# Interface mutations in a minibinder against a peptidoglycan binding-like domain-containing protein

## Sequences and binding site

Target, a peptidoglycan binding-like domain-containing protein from Bacillales incertae sedis (possibly a single domain): MIRVAAMDEEKMPIDEVLREELLRHLIRTGYLPFHYGGNPEQFYRALERFHRDQGLEALYSDRQWITLKALNVLRSLPDNIRN

Starting minibinder, 83 residues: MTMEELVRRFLRENGGAGLSPETIKALERYSKSDDPDIPERIAKRAFAEAFSKENYELAEKISKVFQEYLKENDPERYRELAQ

Predicted complex (target, then binder):
């Protein structure tokens, strides 16, 4: 039996490909503004706010990593580009 | 440079590809508004339209038009977004 929760909790390094995906979702969900200009501190603060808002703080220990669980939660959030 | 001038340049250089005629007309009409919140709201809508069609290159160009507007009209906000 494969335990899905254990696979969800593995940390993945945020490489350039994953950073692009995260950026799109953070903008899509409204954690970053549509006019985000590339400030990396703003990116990481948005990622931290997302974890806090979703009760995922225990999974956020280092800004260079994200769990699959957190990524899947972010992917599932509704569109909220700030209108 | 005014928001109207930036929108005209954007449409000239990129055309309206990927945006509905209604959105293009809204960008042109509301870029002339004295209320800065109206052009931003319309730019957000244009961004969301491009983004929903997965036209991320166009969405980024729309974002950059608004960043150029901020550079001249709210340089502190621009620096925070661009660093």
């Amino acid at each position: 039996m494969i335990r899905v929760a254990a696979m969800d909790e593995e940390k993945m390094p945020i490489d350039e490909v994953l950073r692009e995906e995260l950026l799109r979702h953070l903008i899509r969900t409204g954690y970053l503004p549509f006019h985000y200009g590339g400030n990396p501190e703003q990116f990481y603060r948005a990622l931290e706010r997302f974890h806090r808002d979703q009760g995922l703080e225990a999974l956020y220990s280092d800004r260079q990593w994200i769990t699959l669980k957190a990524l899947n939660v972010l992917r599932s959030l509704p569109d909220n580009i700030r209108n | 440079m005014t928001m109207e001038e930036l929108v005209r340049r954007f449409l000239r250089e990129n055309g309206g590809a990927g945006l509905s005629p209604e959105t293009i007309k809204a960008l042109e009409r509301y870029s002339k508004s004295d209320d800065p919140d109206i052009p931003e709201r319309i730019a957000k809508r244009a961004f969301a339209e491009a983004f929903s069609k997965e036209n991320y290159e166009l969405a980024e160009k729309i974002s950059k038009v608004f960043q150029e507007y901020l550079k001249e009209n709210d340089p502190e906000r621009y620096r925070e977004l661009a660093q």

The site comprises a target loop running from P33 to N39, helical residues R24, I27 and R28, and the target's C-terminal tail around I81. Binder helices 3 and 4 surround target F34, while helix 5 reaches target H35 and pairs with the backbone of the loop. All structures and binding effects described here come from computation, not experiment.

Each mutant is compared with the parent sequence, meaning the best design up to that point. Residues belong to the binder unless assigned to the target.

## Helix 3 and the C-terminal contacts

It seems that T2S/R45I/F51L/K53R, when placed in the starting design, is highly unfavorable to predicted binding. Of the mutated residues, only F51 has a persistent contact in the parent sequence, lying against target R24, R28 and I81. Leucine may cover this patch less well than an aromatic ring, but the mutant cannot be placed reliably on the target and no mutation is isolated. The set is discarded.

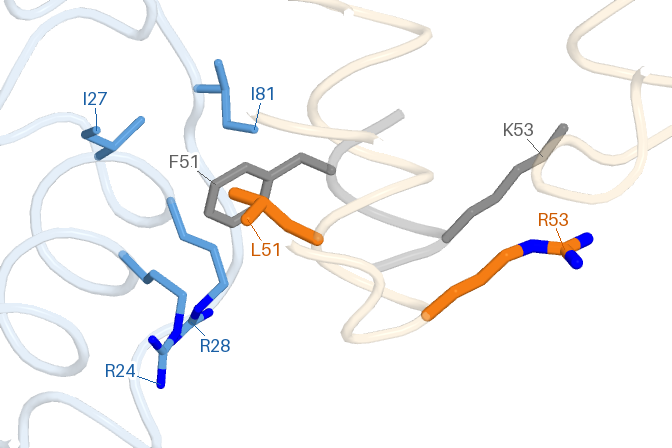
F51L and K53R near target R24, I27, R28 and I81, with old side chains in gray, new ones in orange and target residues in blue. The close-ups each come from a single predicted structure, whose polar contacts are dashed; the text counts only contacts that most of the models share.

Against the target, R77E makes for a better predicted binder. Both arginine and glutamate at this helix 5 position hydrogen-bond to target H35. In the mutant, L70 also settles against that histidine and A82 against target G37, while E40 gives up its bond to target H35. A carboxylate can accept a hydrogen bond from the imidazole and may suit it better than a long, cationic side chain. R77E is carried forward.

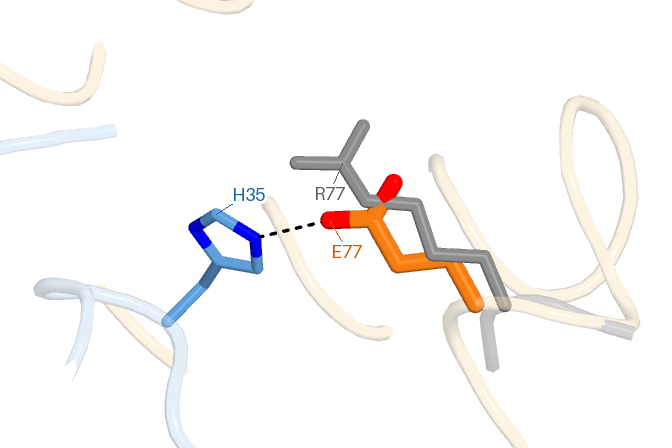
R77E beside target H35.

The A82E mutant, compared with the new parent sequence, is predicted to bind worse. Alanine in helix 5 rests on target G37, whereas glutamate instead makes a backbone hydrogen bond to target N39. Q83 also bonds to target N39 and E40 to target N83, but the bonds from E77 to target H35 and E80 to target N39 disappear, and L81 leaves target P33. The larger residue may nudge helix 5 out of register. A82 is retained.

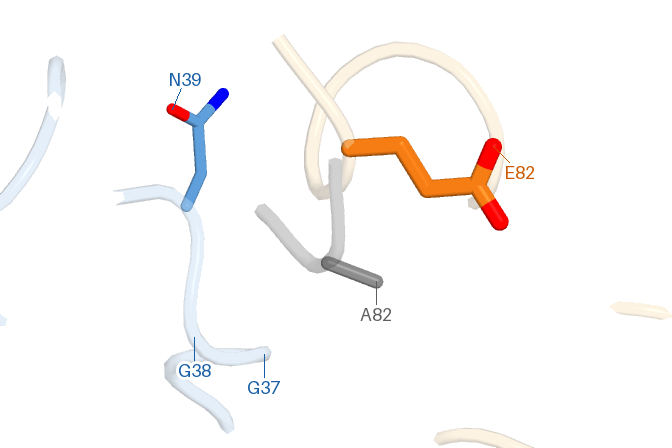
A82E alongside target G37, G38 and N39.

Placed in the parent sequence, L70T appears inconsequential for modelled binding. The helix 4 leucine leans on target H35, which the shorter threonine only grazes, and E40 gains a hydrogen bond to target N83. The leucine contact may contribute little, or the new bond may offset its loss. The mutation is not adopted.

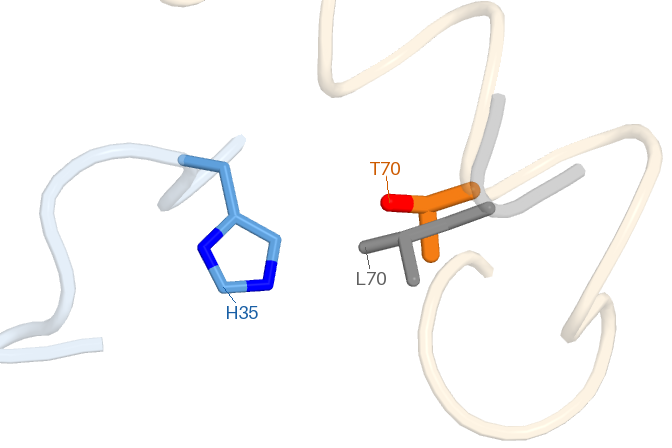
L70T next to target H35.

E80R is expected to make a better binder. This helix 5 position keeps its backbone hydrogen bond to target N39, and arginine adds a bond to target Q42, while L81 gains contact with target Y36. A long hydrogen-bond donor plausibly reaches the glutamine amide and helps seat the helix along the loop. E80R joins R77E in the parent sequence.

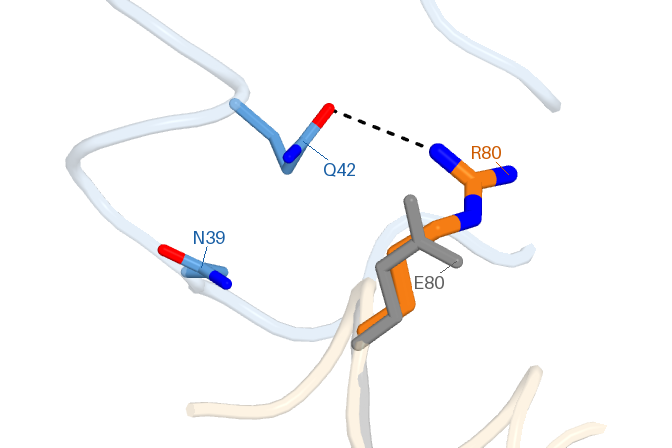
E80R with target N39 and Q42.

## Helix 4 and the surroundings of target H35

The G16E/K25R/Y56F/E72D mutant is assessed against this parent sequence, and its computed binding is better. Only position 56, in helix 4, engages the target, and phenylalanine lies against target R24 as tyrosine does, suggesting that the hydroxyl is dispensable. Positions 16 (loop), 25 (helix 2) and 72 (helix 4) make no lasting contact before or after. The contacts do not explain the gain, and all four mutations are carried forward together.

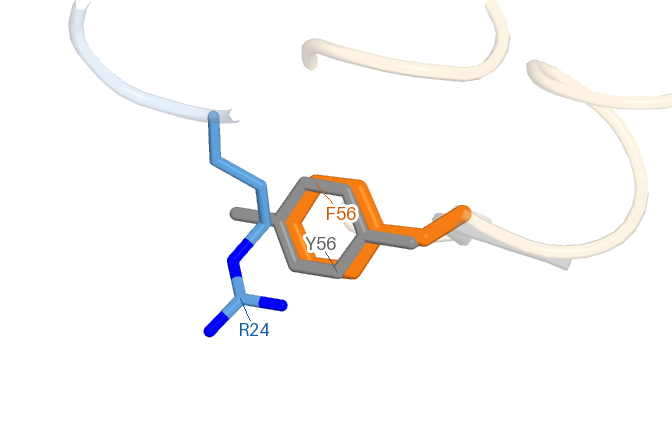
Y56F beside target R24.

It seems that A48R/S63A/Q67L/R80E is strongly unfavorable to predicted binding. In helix 3, R48 preserves alanine's contact with target I81 and adds a bond to its backbone. In helix 4, A63 touches target F34 but cannot make serine's hydrogen bond, and L67 extends from target H35 to G37. E80 retains the backbone bond to target N39. Meanwhile, E40, L70 and L81 lose contact with target F34, H35 and Y36, respectively. Removing polar groups beside the loop may be costly, although the effects cannot be separated here. None is kept.

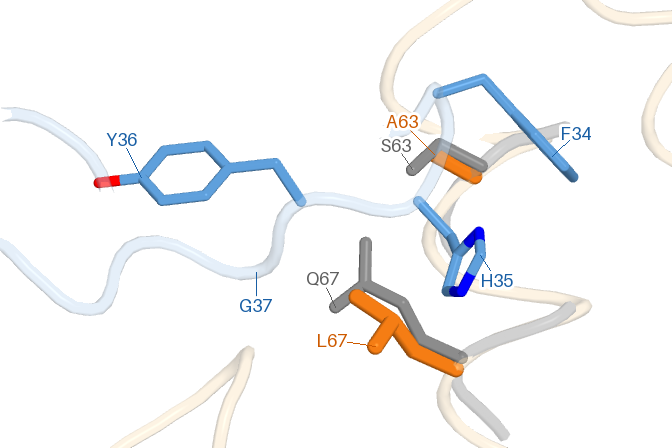
Q67L and S63A with target F34, H35, Y36 and G37.

Against the target, E16G/E57A/D72S/E77R makes for a much worse binder in the prediction. Positions 16, 57 and 72 have no stable target contact in either sequence. At position 77, the hydrogen bond to target H35 gives way to glancing contacts with target H35 and N83. L70, R80 and L81 also lose contacts with the loop, while E40 and K44 gain them at the target's tail. E77R is the likeliest cause, given the earlier benefit of the opposite mutation. The parent sequence stands.

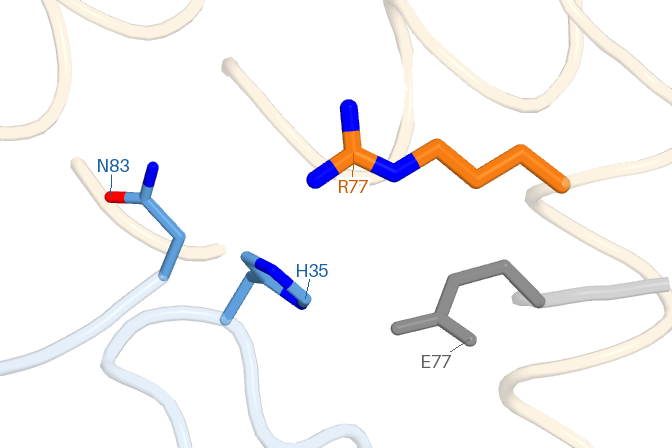
E77R near target H35 and N83.

The single mutant Q67L is predicted to bind far worse than the parent sequence. Glutamine in helix 4 lies against target H35, and with leucine no dependable bound arrangement emerges. A polar amide may suit the histidine's surroundings better than a branched hydrocarbon. This mutation could thus account for the earlier loss with A48R/S63A/Q67L/R80E, without showing that its companions are harmless. Q67 stays.

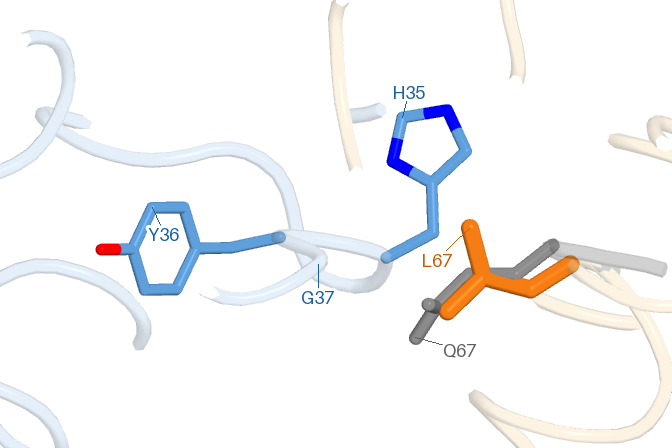
Q67L alongside target H35, Y36 and G37.

## The aromatic face and the charges of helix 5

When introduced into the parent sequence, E40T/A43V/F51W/E77H appears very unfavorable to modelled binding. E40 and A43 originally flank target F34, F51 covers target R24, R28 and I81, and E77 bonds to target H35. The mutant's position on the target is too uncertain to assign contacts. Crowding by valine or tryptophan and loss of the carboxylates are all possible causes. The set is dropped.

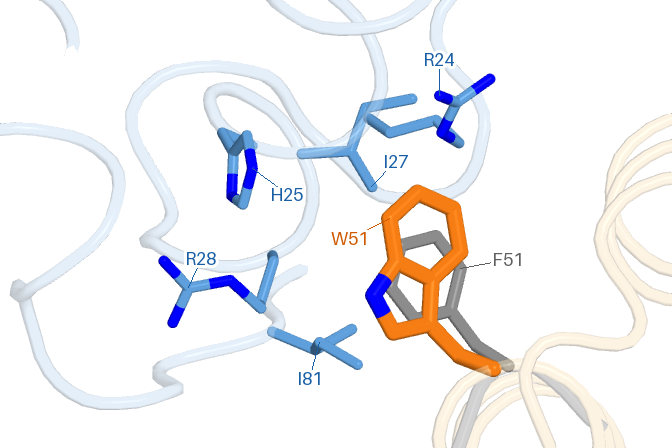
F51W among target R24, H25, I27, R28 and I81.

E28K/E57A/E77R/R80E makes for a far weaker predicted binder. Positions 28 (helix 2) and 57 (helix 4) remain without consistent target contacts. R77 only brushes target H35, which glutamate hydrogen-bonds, and the backbone bond of residue 80 moves from target N39 to Q42, with Q83 taking its place. L70 loses target H35, and L81 loses target P33 and Y36. Undoing two individually favorable helix 5 mutations probably explains much of the decline, and the parent sequence is unchanged.

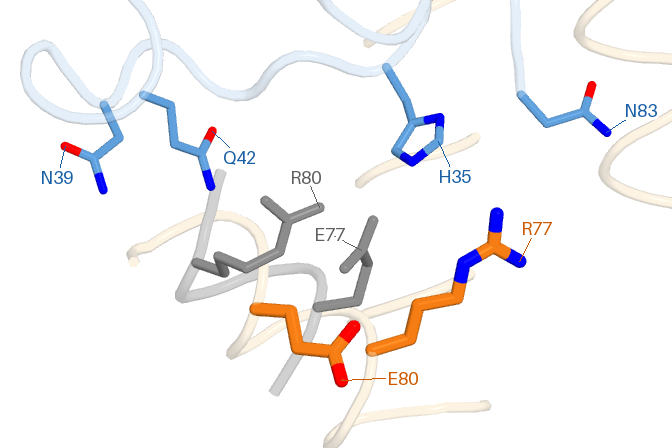
R80E and E77R with target H35, N39, Q42 and N83.

The F47I/F51Q/F66W/R80G mutant is compared with the parent sequence, and its computed binding is much worse. The three phenylalanines form a surface spanning target R24, I27, R28, F34, H35 and I81, while the R80 backbone bonds to target N39. No trustworthy complex is obtained for the mutant. Reshaping the aromatic surface may spoil its fit, and glycine may loosen helix 5, but their shares are unknown. These mutations are set aside.

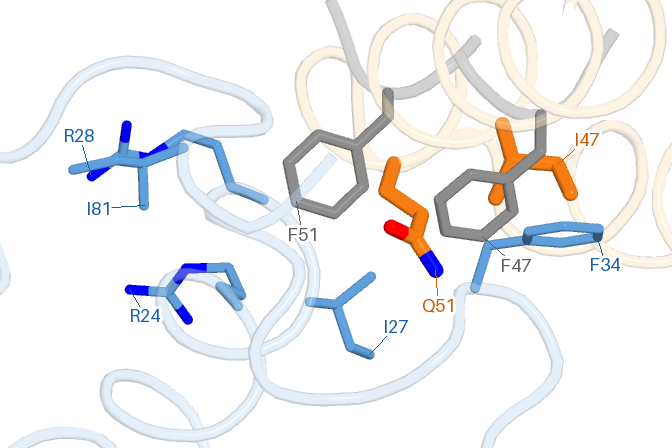
F51Q and F47I facing target R24, I27, R28, F34 and I81.

## Along the target loop from F34 to G37

It seems that S63T, placed in the parent sequence, is highly unfavorable to predicted binding. The helix 4 serine hydrogen-bonds to the backbone of target F34, whereas the mutant has no well-defined binding mode. Because threonine retains a hydroxyl, its extra methyl group may crowd the loop or turn that hydroxyl away. S63 is retained.

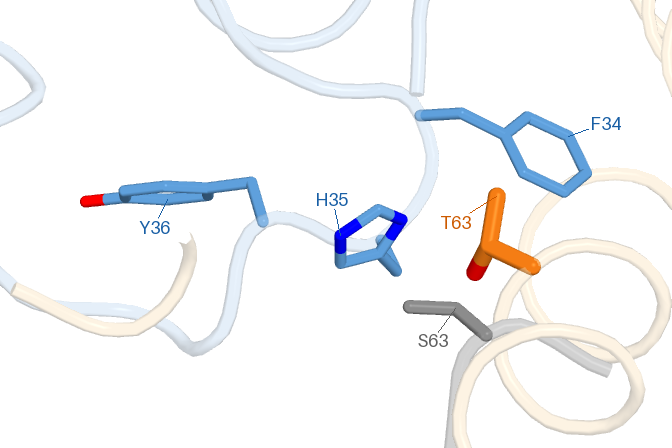
S63T next to target F34, H35 and Y36.

Against the target, K44G is expected to make a much worse binder. Lysine in helix 3 lies along target F34 and I81, presumably through its aliphatic stem, and the glycine mutant cannot be positioned with confidence. Glycine removes this nonpolar surface and may also destabilize the helix that carries F47 and F51. K44 stays.

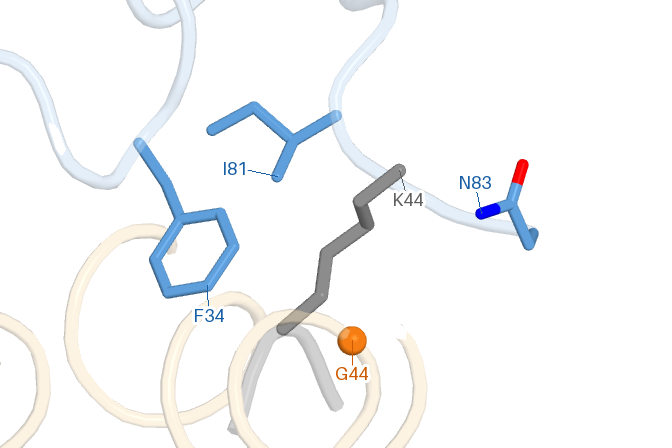
K44G, overlaid on the pose of the parent sequence, with target F34, I81 and N83.

Relative to the parent sequence, the A82N mutant has far worse modelled binding. Asparagine still meets target G37, but E77 loses its bond to target H35 and L81 separates from target P33 and Y36. New contacts from E40 and K44 to the target's tail evidently do not compensate. As with A82E, a larger polar side chain appears to disturb its helix 5 neighbors. Alanine is kept.

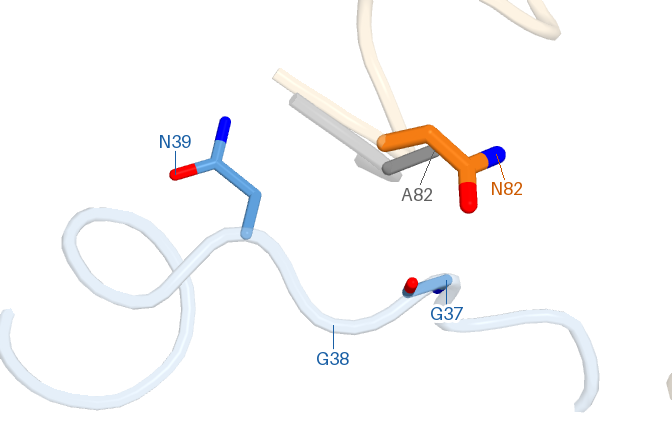
A82N beside target G37, G38 and N39.

In the parent sequence, F66L appears strongly unfavorable to computed binding. The helix 4 phenylalanine contacts target F34 and H35, whereas leucine scarcely reaches the histidine. The binder shifts, separating E40 from target F34 and F51 from target I81, and breaking the R80 backbone bond to target N39. The ring may therefore help set the orientation of the whole binder. F66L is not adopted.

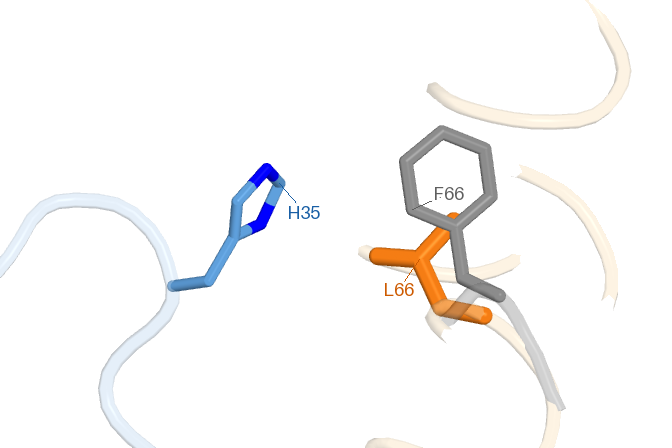
F66L near target H35, with the earlier binder overlaid on the new pose.

## The complete interface

The best design carries G16E/K25R/Y56F/E72D/R77E/E80R. It is predicted to bind far better than the starting design, with a confidently modelled interface.

Final sequence: MTMEELVRRFLRENGEAGLSPETIRALERYSKSDDPDIPERIAKRAFAEAFSKENFELAEKISKVFQEYLKDNDPEEYRRLAQ

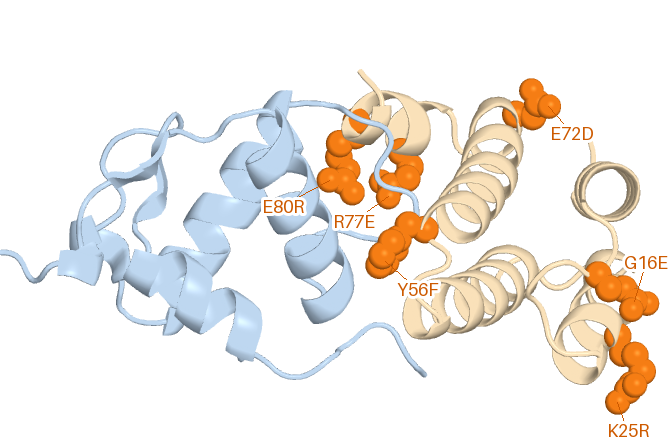
The final complex, with the target in pale blue, the binder in pale orange and side chains that differ from the start as orange spheres.

The predictions favor a binder that fits closely around target F34 and H35. Around target F34, this means a ring at F66, a long side chain at K44 and a small hydroxyl-bearing residue at S63 for the backbone bond. F47 and F51 extend the aromatic surface toward the target's helix and tail, although both are changed only in combinations. Beside target H35, glutamine is preferred to leucine at 67 and glutamate to arginine at 77, while position 70 tolerates threonine.

Along target G37 to N39, the predictions favor backbone pairing through L81, flanked by arginine at 80 and a compact alanine at 82. They argue against larger polar residues at 82, against trimming the side chains at 44 or 66, and against even an added methyl group at 63.